Human poly(rC)-binding protein 2 recognizes cytosine-rich nucleic acids through its KH domains, and one of those domains is the target here. The site is a mostly helical surface, with a little strand and loop alongside.

Target sequence: TTSHELTIPNDLIGCIIGRQGAKINEIRQMSGAQIKIANPVEGSTDRQVTITGSAASISLAQYLI

The binder is an antibody Fv, with a heavy chain (HC) and a light chain (LC).

Starting design: VH: EVQLVQSGAEVKKPGASVKVSCKASGYTFTNYAIHWVRQAPGQGLEWIGYIYPKVSFTTYRRKFQGRVTMTADTSTSTVYMELSSLRSEDTAVYYCARENRRLASYWLDYWGQGTLVTVSS VL: DVQVTQSPSSLSASVGDRVTITCRSSQSDLYSDGNNLLSWYLHKPGKAPQLLIYEASNRASGVPDRFSGSGSGTDFTLTISSLQPEDFATYYCQQADYTQSTFGQGTKVEIK

The predicted pose of the binder on its target:
Amino acid sequence: TTSHELTIPNDLIGCIIGRQGAKINEIRQMSGAQIKIANPVEGSTDRQVTITGSAASISLAQYLI
Amino acid sequence: EVQLVQSGAEVKKPGASVKVSCKASGYTFTNYAIHWVRQAPGQGLEWIGYIYPKVSFTTYRRKFQGRVTMTADTSTSTVYMELSSLRSEDTAVYYCARENRRLASYWLDYWGQGTLVTVSS
Amino acid sequence: DVQVTQSPSSLSASVGDRVTITCRSSQSDLYSDGNNLLSWYLHKPGKAPQLLIYEASNRASGVPDRFSGSGSGTDFTLTISSLQPEDFATYYCQQADYTQSTFGQGTKVEIK
């Protein structure tokens, strides 16, 4: 397995998480990837997102995001 | 220039299958999902499902589960939609459309010309 | 499942009229950070549908200024400020979800 990191603006991360995490959970289930969204960092306008899995799983997860 | 060109009209009998093609050009084929939408006579647009060619991921509307299959041929930049066990209610114009997206939102920005499928006894 | 209802189902108007079409979703797509997944399409018989508005309010490339979209949450509006002869068509809103997409039933705009 491998990991891929990307960053999402803090004010847009809610689109990806969805209400009560529903969207991010669907993305996890559909892609088969592990997806970790880092806690907010003071002074940063971005959130780190780490996607872990097979190349295909990572590719689908990135597409859905 | 993005183009989606679909195969020609088909006439089928109930119980048969139909396979409609959608050839894409003018963009990187594997980077965008292709959706299928149909319109029966006198009806509105009805979403069928999509395929994401890069990994051949598909999602179908529940009512079509088990009757629809979407495939992609990356060497020819072509998507296929096959609908089996045809009924007269499946008579419609079938469109392919390219998904564009930003973050978790998407829309269908380019459409094929449509393929009329007629199912009659 | 998400239900999407357009209003009105049809209308008659003259060239130059201001036309307003609404779309109501049974479920809000708005997440804490922005606009939702609603788009508007124009469809004429014998032609492919055409994207007009994406993300509720953004005009697609090549779409004239007379088309505008607004709204958020569950209630959305497409406005044509001054109807032109080529605008007589059926208009659809679309609300997308990862697992399925739903079109409104359509609004037919006819010549009075």

Numbering runs sequentially along each chain rather than following an antibody scheme. Nothing here is measured in a lab: every structure and outcome is a computed prediction.

## Mutant 1: HC 52

HC p.Tyr52Val replaces an aromatic ring in CDR-H2 with a small branched side chain. The starting design has no reliable placement on the target, so its contacts are unknown. According to the prediction, the edit makes the binder no better or worse at holding the target. The pose stays unresolved, and the start remains the running best.

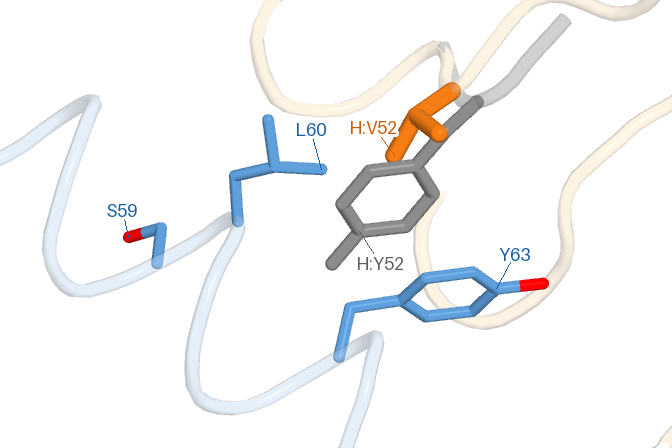
HC p.Tyr52Val, with the old side chain in gray, the new one in orange, and target Ser59, Leu60 and Tyr63 in blue. Throughout, dashed lines are the polar contacts of just the one model drawn; the text follows the consensus of the predictions, so the two can differ.

## Mutant 2: HC 31 and 100, LC 29

HC p.Asn31Asp + HC p.Asn100Glu + LC p.Asp29Phe adds acids to CDR-H1 and CDR-H3 and a ring to CDR-L1. Our calculations indicate that the set is neutral toward complex formation, faring as poorly as the start. There are no dependable contacts to interpret.

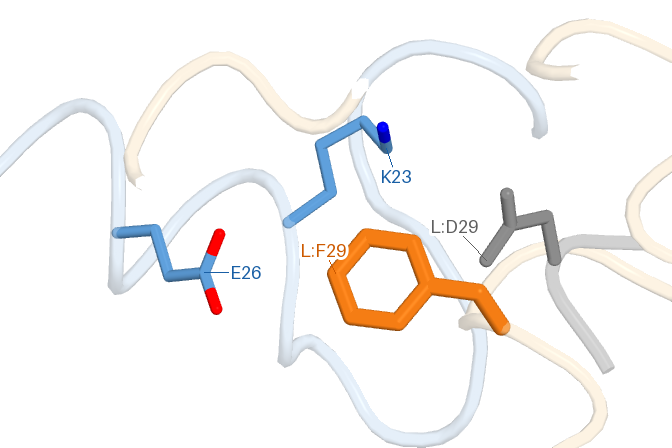
LC p.Asp29Phe near target Lys23 and Glu26, with the old binder overlaid on the new pose.

## Mutant 3: HC 99 and 103, LC 31

HC p.Glu99Tyr + HC p.Leu103Trp + LC p.Tyr31Thr puts large aromatics into CDR-H3 and takes one from CDR-L1. Against the target, this makes for an equally poor predicted binder, still without a settled position.

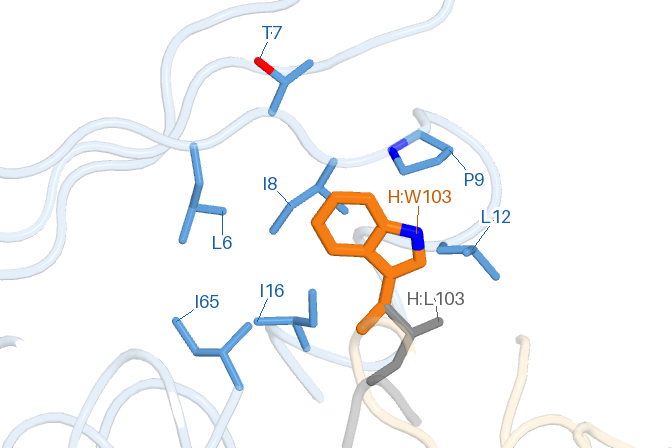
HC p.Leu103Trp among target Ile8, Pro9, Leu12, Ile16 and Ile65.

## Mutant 4: HC 50 and 54, LC 33

HC p.Tyr50Phe + HC p.Lys54Leu + LC p.Asp33Tyr makes CDR-H2 and CDR-L1 less polar. The binder bearing these edits outperforms the running best in the prediction and takes its place.

A defined pose appears. HC Phe50 rests on target Met30, HC Leu54 grazes target Ser59, and LC Tyr33 lies against target Gly14 and Gly18. Glycines leave backbone exposed, which plausibly suits a flat ring better than a carboxylate, though no single edit can take the credit.

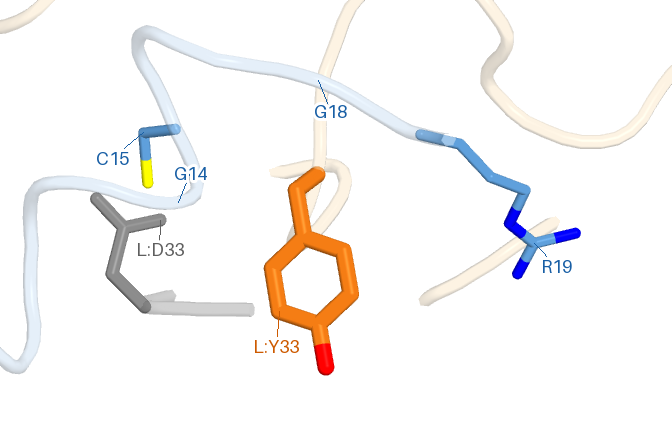
LC p.Asp33Tyr by target Gly14, Cys15, Gly18 and Arg19, with the old binder overlaid on the new pose.

## Mutant 5: HC 103

HC p.Leu103Ile reshapes a CDR-H3 side chain that touches target Leu12. The variant's predicted affinity probably decreases, so the leucine stays.

HC Ile103 reaches target Leu12 and Ile16, but despite gains elsewhere, HC Arg101 loses its hold on target Leu64. Branching nearer the backbone may nudge the loop, at a cost in this setting.

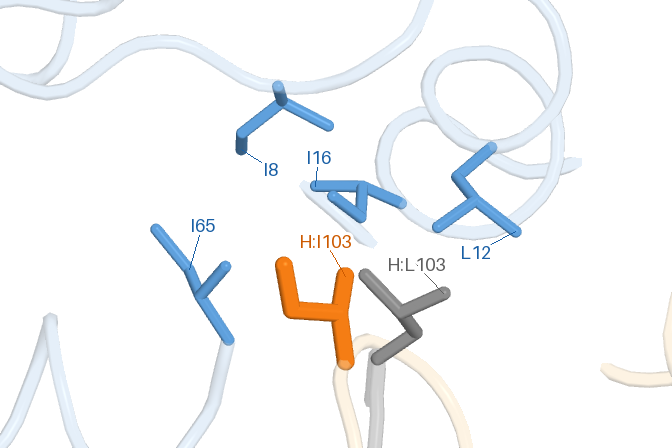
HC p.Leu103Ile with target Ile8, Leu12, Ile16 and Ile65.

## Mutant 6: HC 33, 99 and 103

HC p.Ala33Phe + HC p.Glu99Ala + HC p.Leu103Tyr changes the same leucine and two residues that hydrogen-bond to target Tyr63, the alanine through its backbone. The predicted effect is strongly unfavorable for binding.

The complex loses its defined pose. Crowding target Tyr63 while removing the glutamate's hydrogen bond is a plausible cause, but the edits cannot be separated.

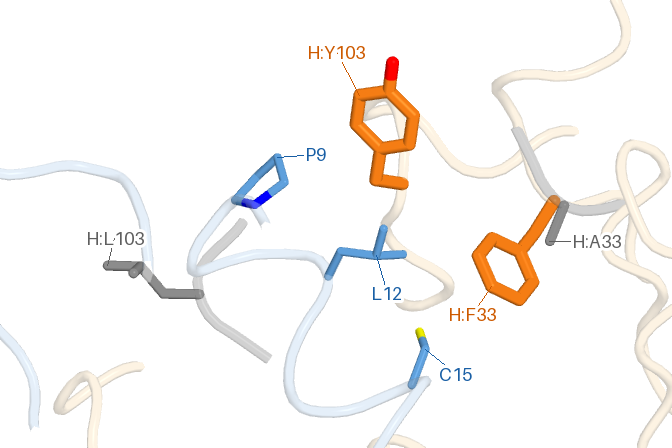
HC p.Leu103Tyr + HC p.Ala33Phe with target Pro9, Leu12 and Cys15, the old binder overlaid on the new pose.

## Mutant 7: HC 31 and 52, LC 30

Next is HC p.Asn31Asp + HC p.Tyr52Phe + LC p.Leu30Asp. HC Asn31 skims target Tyr63, HC Tyr52 sits against target Leu60 and Tyr63, and LC Leu30 brushes target Gly18, Arg19, Ala22 and Lys23. According to the prediction, the set probably makes the binder worse at holding the target.

The HC positions keep their contacts, while LC Asp30 finds no lasting partner and its neighbors rearrange. The new charge may unsettle CDR-L1.

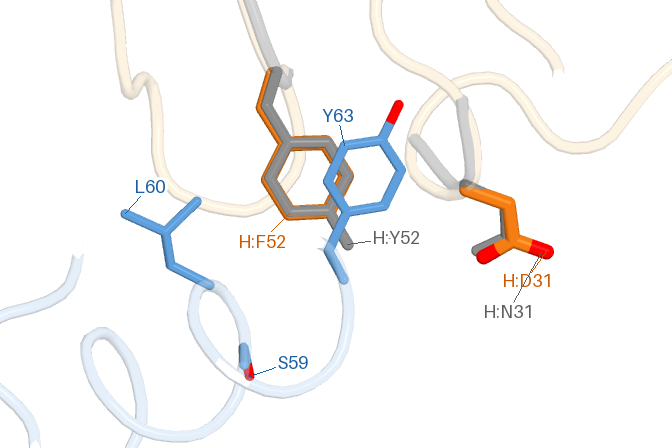
HC p.Tyr52Phe + HC p.Asn31Asp near target Ser59, Leu60 and Tyr63.

## Mutant 8: HC 106

HC p.Tyr106Arg replaces a CDR-H3 tyrosine with no consistent target contact. Our calculations indicate that it strongly favors complex formation, and this becomes the running best.

HC Arg106 hydrogen-bonds to the backbone of target Tyr63 and Leu64. The pose shifts, bringing HC Leu103 onto target Ile8 and Ile16, while HC Arg101 gives up its bond to target Leu64. Carbonyls at a helix's C-terminal end often lack partners, which likely suits a long, positively charged donor.

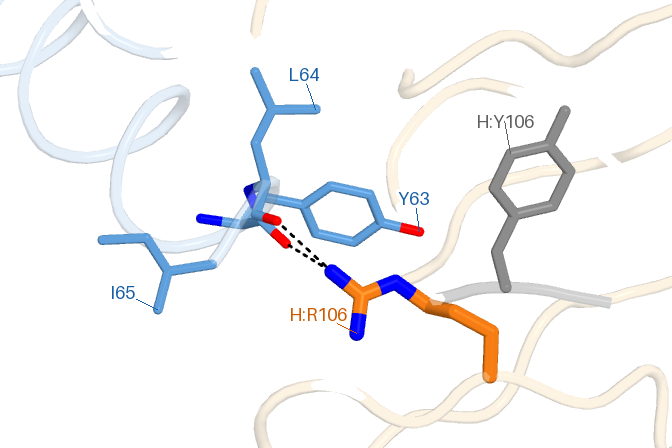
HC p.Tyr106Arg beside target Tyr63, Leu64 and Ile65.

## Mutant 9: HC 106, LC 31 and 36

HC p.Arg106Leu + LC p.Tyr31Ser + LC p.Asn36Trp changes that arginine, a tyrosine lying on target Gly18 and Arg19, and an asparagine just reaching target Leu12. The binder bearing them falls far below the running best in the prediction.

No reliable pose remains. Leucine's side chain cannot donate hydrogen bonds, a likely factor, although the LC edits may contribute.

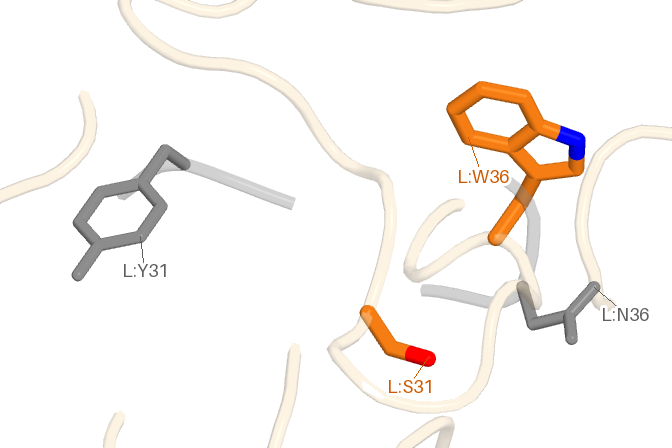
LC p.Tyr31Ser + LC p.Asn36Trp, with the old binder overlaid on the new pose and no target residue near enough to draw.

## Mutant 10: HC 52, LC 33 and 98

HC p.Tyr52Phe + LC p.Tyr33Asp + LC p.Tyr98Ser replaces three tyrosines. HC Tyr52 touches target Tyr63, and LC Tyr33 covers target Cys15 and Gly18. In CDR-L3, LC Tyr98 spans target Lys23, Glu26, Ile27 and Met30, hydrogen-bonding to the glutamate. The variant's predicted affinity decreases sharply.

HC Phe52 keeps its contact, but LC Asp33 disengages and LC Ser98 meets target Leu64 instead. Losing the broad LC rings is the likeliest explanation.

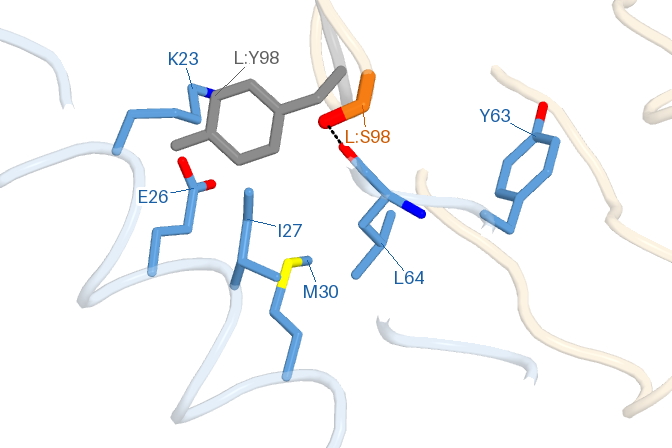
LC p.Tyr98Ser with target Lys23, Glu26, Ile27, Met30 and Leu64.

## Mutant 11: HC 52 and 103, LC 98

HC p.Tyr52Leu + HC p.Leu103Tyr + LC p.Tyr98Trp revisits two of those tyrosines, plus the leucine now nestled among target Ile8, Leu12, Ile16 and Ile65. The computed effect is strongly unfavorable for binding.

All the new side chains touch the target, but LC Trp98 lacks the bond to target Glu26. HC Ala104 and HC Arg106 also lose bonds to the backbone of target Ile65 and Leu64, respectively. The added bulk may push these partners out of alignment.

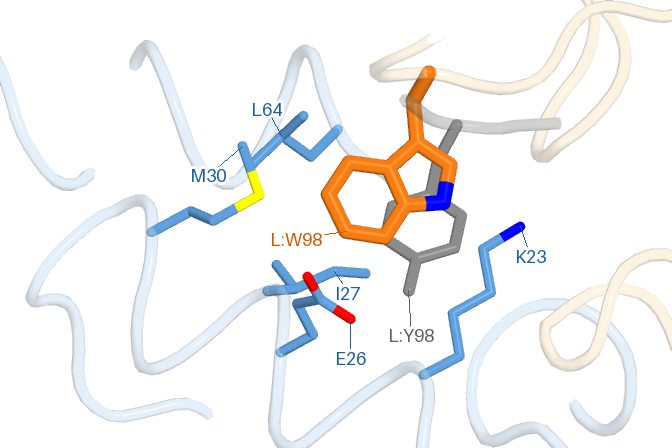
LC p.Tyr98Trp with target Lys23, Glu26, Ile27, Met30 and Leu64.

## Mutant 12: HC 50 and 52, LC 97

HC p.Phe50Tyr + HC p.Tyr52Phe + LC p.Asp97Glu makes conservative swaps. HC Phe50 grazes target Tyr63, HC Tyr52 presses against it, and LC Asp97 forms a salt bridge with target Lys23. According to the prediction, the set makes the binder better at holding the target, and it is carried forward.

HC Tyr50, Phe52 and Glu99 now all pack around target Tyr63, and HC Phe57 reaches target Leu64. LC Glu97 loses the salt bridge, so closer packing seems to outweigh that charge pair.

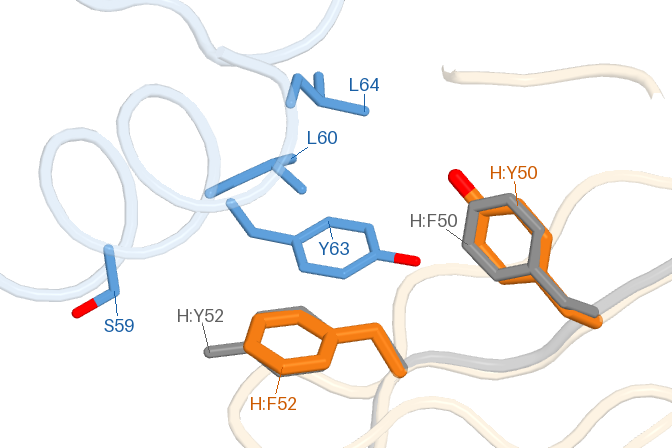
HC p.Tyr52Phe + HC p.Phe50Tyr by target Ser59, Leu60, Tyr63 and Leu64.

## Mutant 13: HC 99, LC 31 and 98

HC p.Glu99Asn + LC p.Tyr31Asp + LC p.Tyr98Ser alters, respectively, a hydrogen bond to target Tyr63, a glancing contact with target Arg19, and the ring bonded to target Glu26. Against the target, this makes for a far worse predicted binder.

The pose becomes uncertain, perhaps because both chains give up an anchor at once.

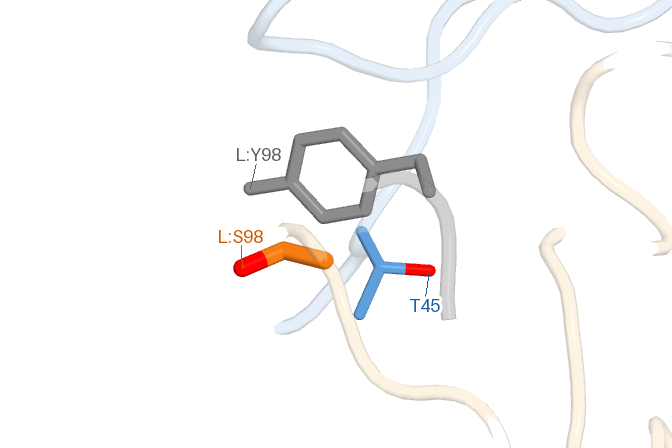
LC p.Tyr98Ser near target Thr45, with the old binder overlaid on the new pose.

## Mutant 14: HC 54 and 103, LC 98

HC p.Leu54Lys + HC p.Leu103Ile + LC p.Tyr98Ile changes a light touch on target Ser59, the leucine in the patch around target Ile16, and that same ring. The binder bearing them is predicted to perform like the running best, which stays.

HC Lys54 remains peripheral, and HC Ile103 keeps target Ile8 and Ile16. LC Ile98 loses target Glu26 but retains target Lys23, Ile27, Met30 and Leu64, suggesting that nonpolar fit matters more here than the hydrogen bond. New contacts from HC Arg101 and Arg106 may also compensate.

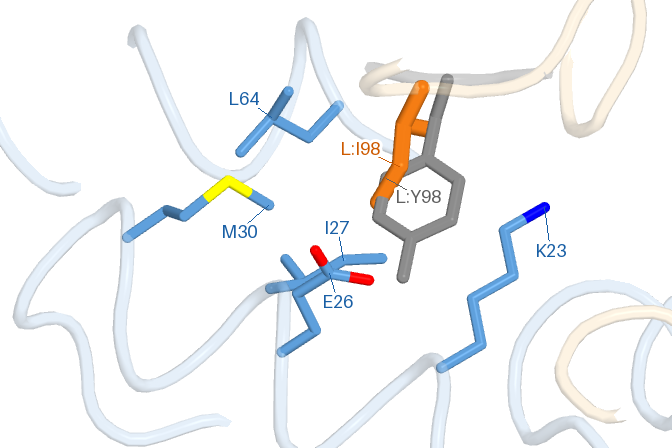
LC p.Tyr98Ile with target Lys23, Glu26, Ile27, Met30 and Leu64.

## Mutant 15: HC 50

HC p.Tyr50Trp enlarges a ring resting on target Tyr63. The variant's modelled affinity drops steeply.

HC Trp50 touches both target Tyr63 and Leu64, but HC Phe57 loses the latter. HC Ala104 and Arg106 lose bonds to the backbone of target Ile65 and Tyr63, respectively. The larger ring may act as a wedge, gaining contact at its neighbors' expense.

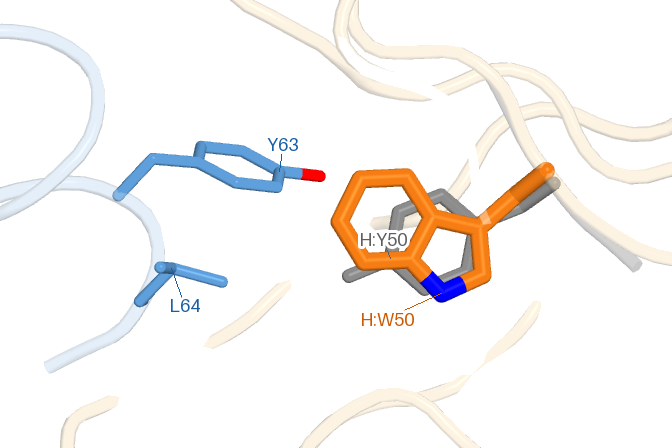
HC p.Tyr50Trp beside target Tyr63 and Leu64.

## Mutant 16: HC 52 and 101, LC 27

HC p.Phe52Met + HC p.Arg101Ser + LC p.Gln27Trp replaces two HC side chains flanking target Tyr63 and a glutamine that skims target Arg19. The predicted effect is strongly unfavorable for binding.

With no dependable pose, contacts cannot explain the result, though a looser enclosure around target Tyr63 is one possibility.

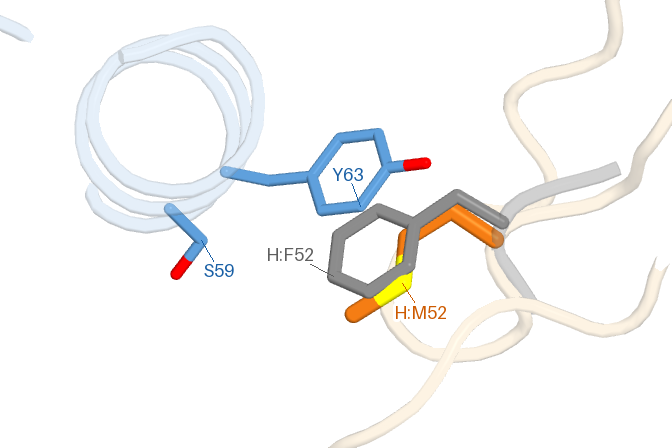
HC p.Phe52Met near target Ser59 and Tyr63.

## The overall best

Mutant 12 ranks highest, far above the start in predicted binding. It carries HC p.Tyr52Phe + HC p.Lys54Leu + HC p.Tyr106Arg + LC p.Asp33Tyr + LC p.Asp97Glu, with HC 50 back at tyrosine, and its interface is modelled with confidence.

Final design: VH: EVQLVQSGAEVKKPGASVKVSCKASGYTFTNYAIHWVRQAPGQGLEWIGYIFPLVSFTTYRRKFQGRVTMTADTSTSTVYMELSSLRSEDTAVYYCARENRRLASRWLDYWGQGTLVTVSS VL: DVQVTQSPSSLSASVGDRVTITCRSSQSDLYSYGNNLLSWYLHKPGKAPQLLIYEASNRASGVPDRFSGSGSGTDFTLTISSLQPEDFATYYCQQAEYTQSTFGQGTKVEIK

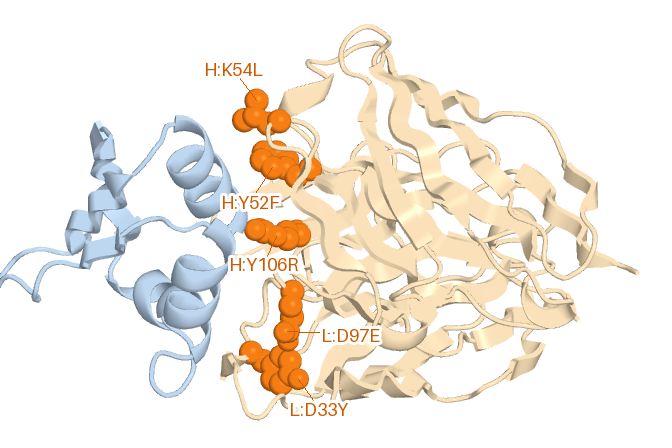
The final complex, with the target in pale blue, the binder in pale orange, and side chains that differ from the start as orange spheres.

## What this target wants

The predictions favor a snug enclosure for target Tyr63, built from HC Ala33, Tyr50, Phe52 and Arg101, with a hydrogen bond from HC Glu99. Beside it, they favor arginine at HC 106 to bond with the target backbone, the clearest gain from a single edit.

The target's nonpolar patches call for matching shapes. Leucine at HC 103 suits the patch around target Ile8 and Ile16, and tyrosine at LC 98 suits the one around target Ile27 and Met30. Isoleucine is tolerated at both in one combination. HC Val55 and Phe57 cover target Leu60. Tyrosine looks preferable to aspartate at LC 33, though it is never tested alone, while HC 54 and the LC 97 salt bridge appear less important.

The predictions disfavor tryptophan at HC 50. They also go against combinations that put large aromatics at HC 103, serine or tryptophan at LC 98, or acids at LC 30, 31 or 33, and those that remove HC Glu99 or Arg106. Above all, they favor side chains that fill these patches while leaving CDR-H3's hydrogen bonds to the target backbone intact.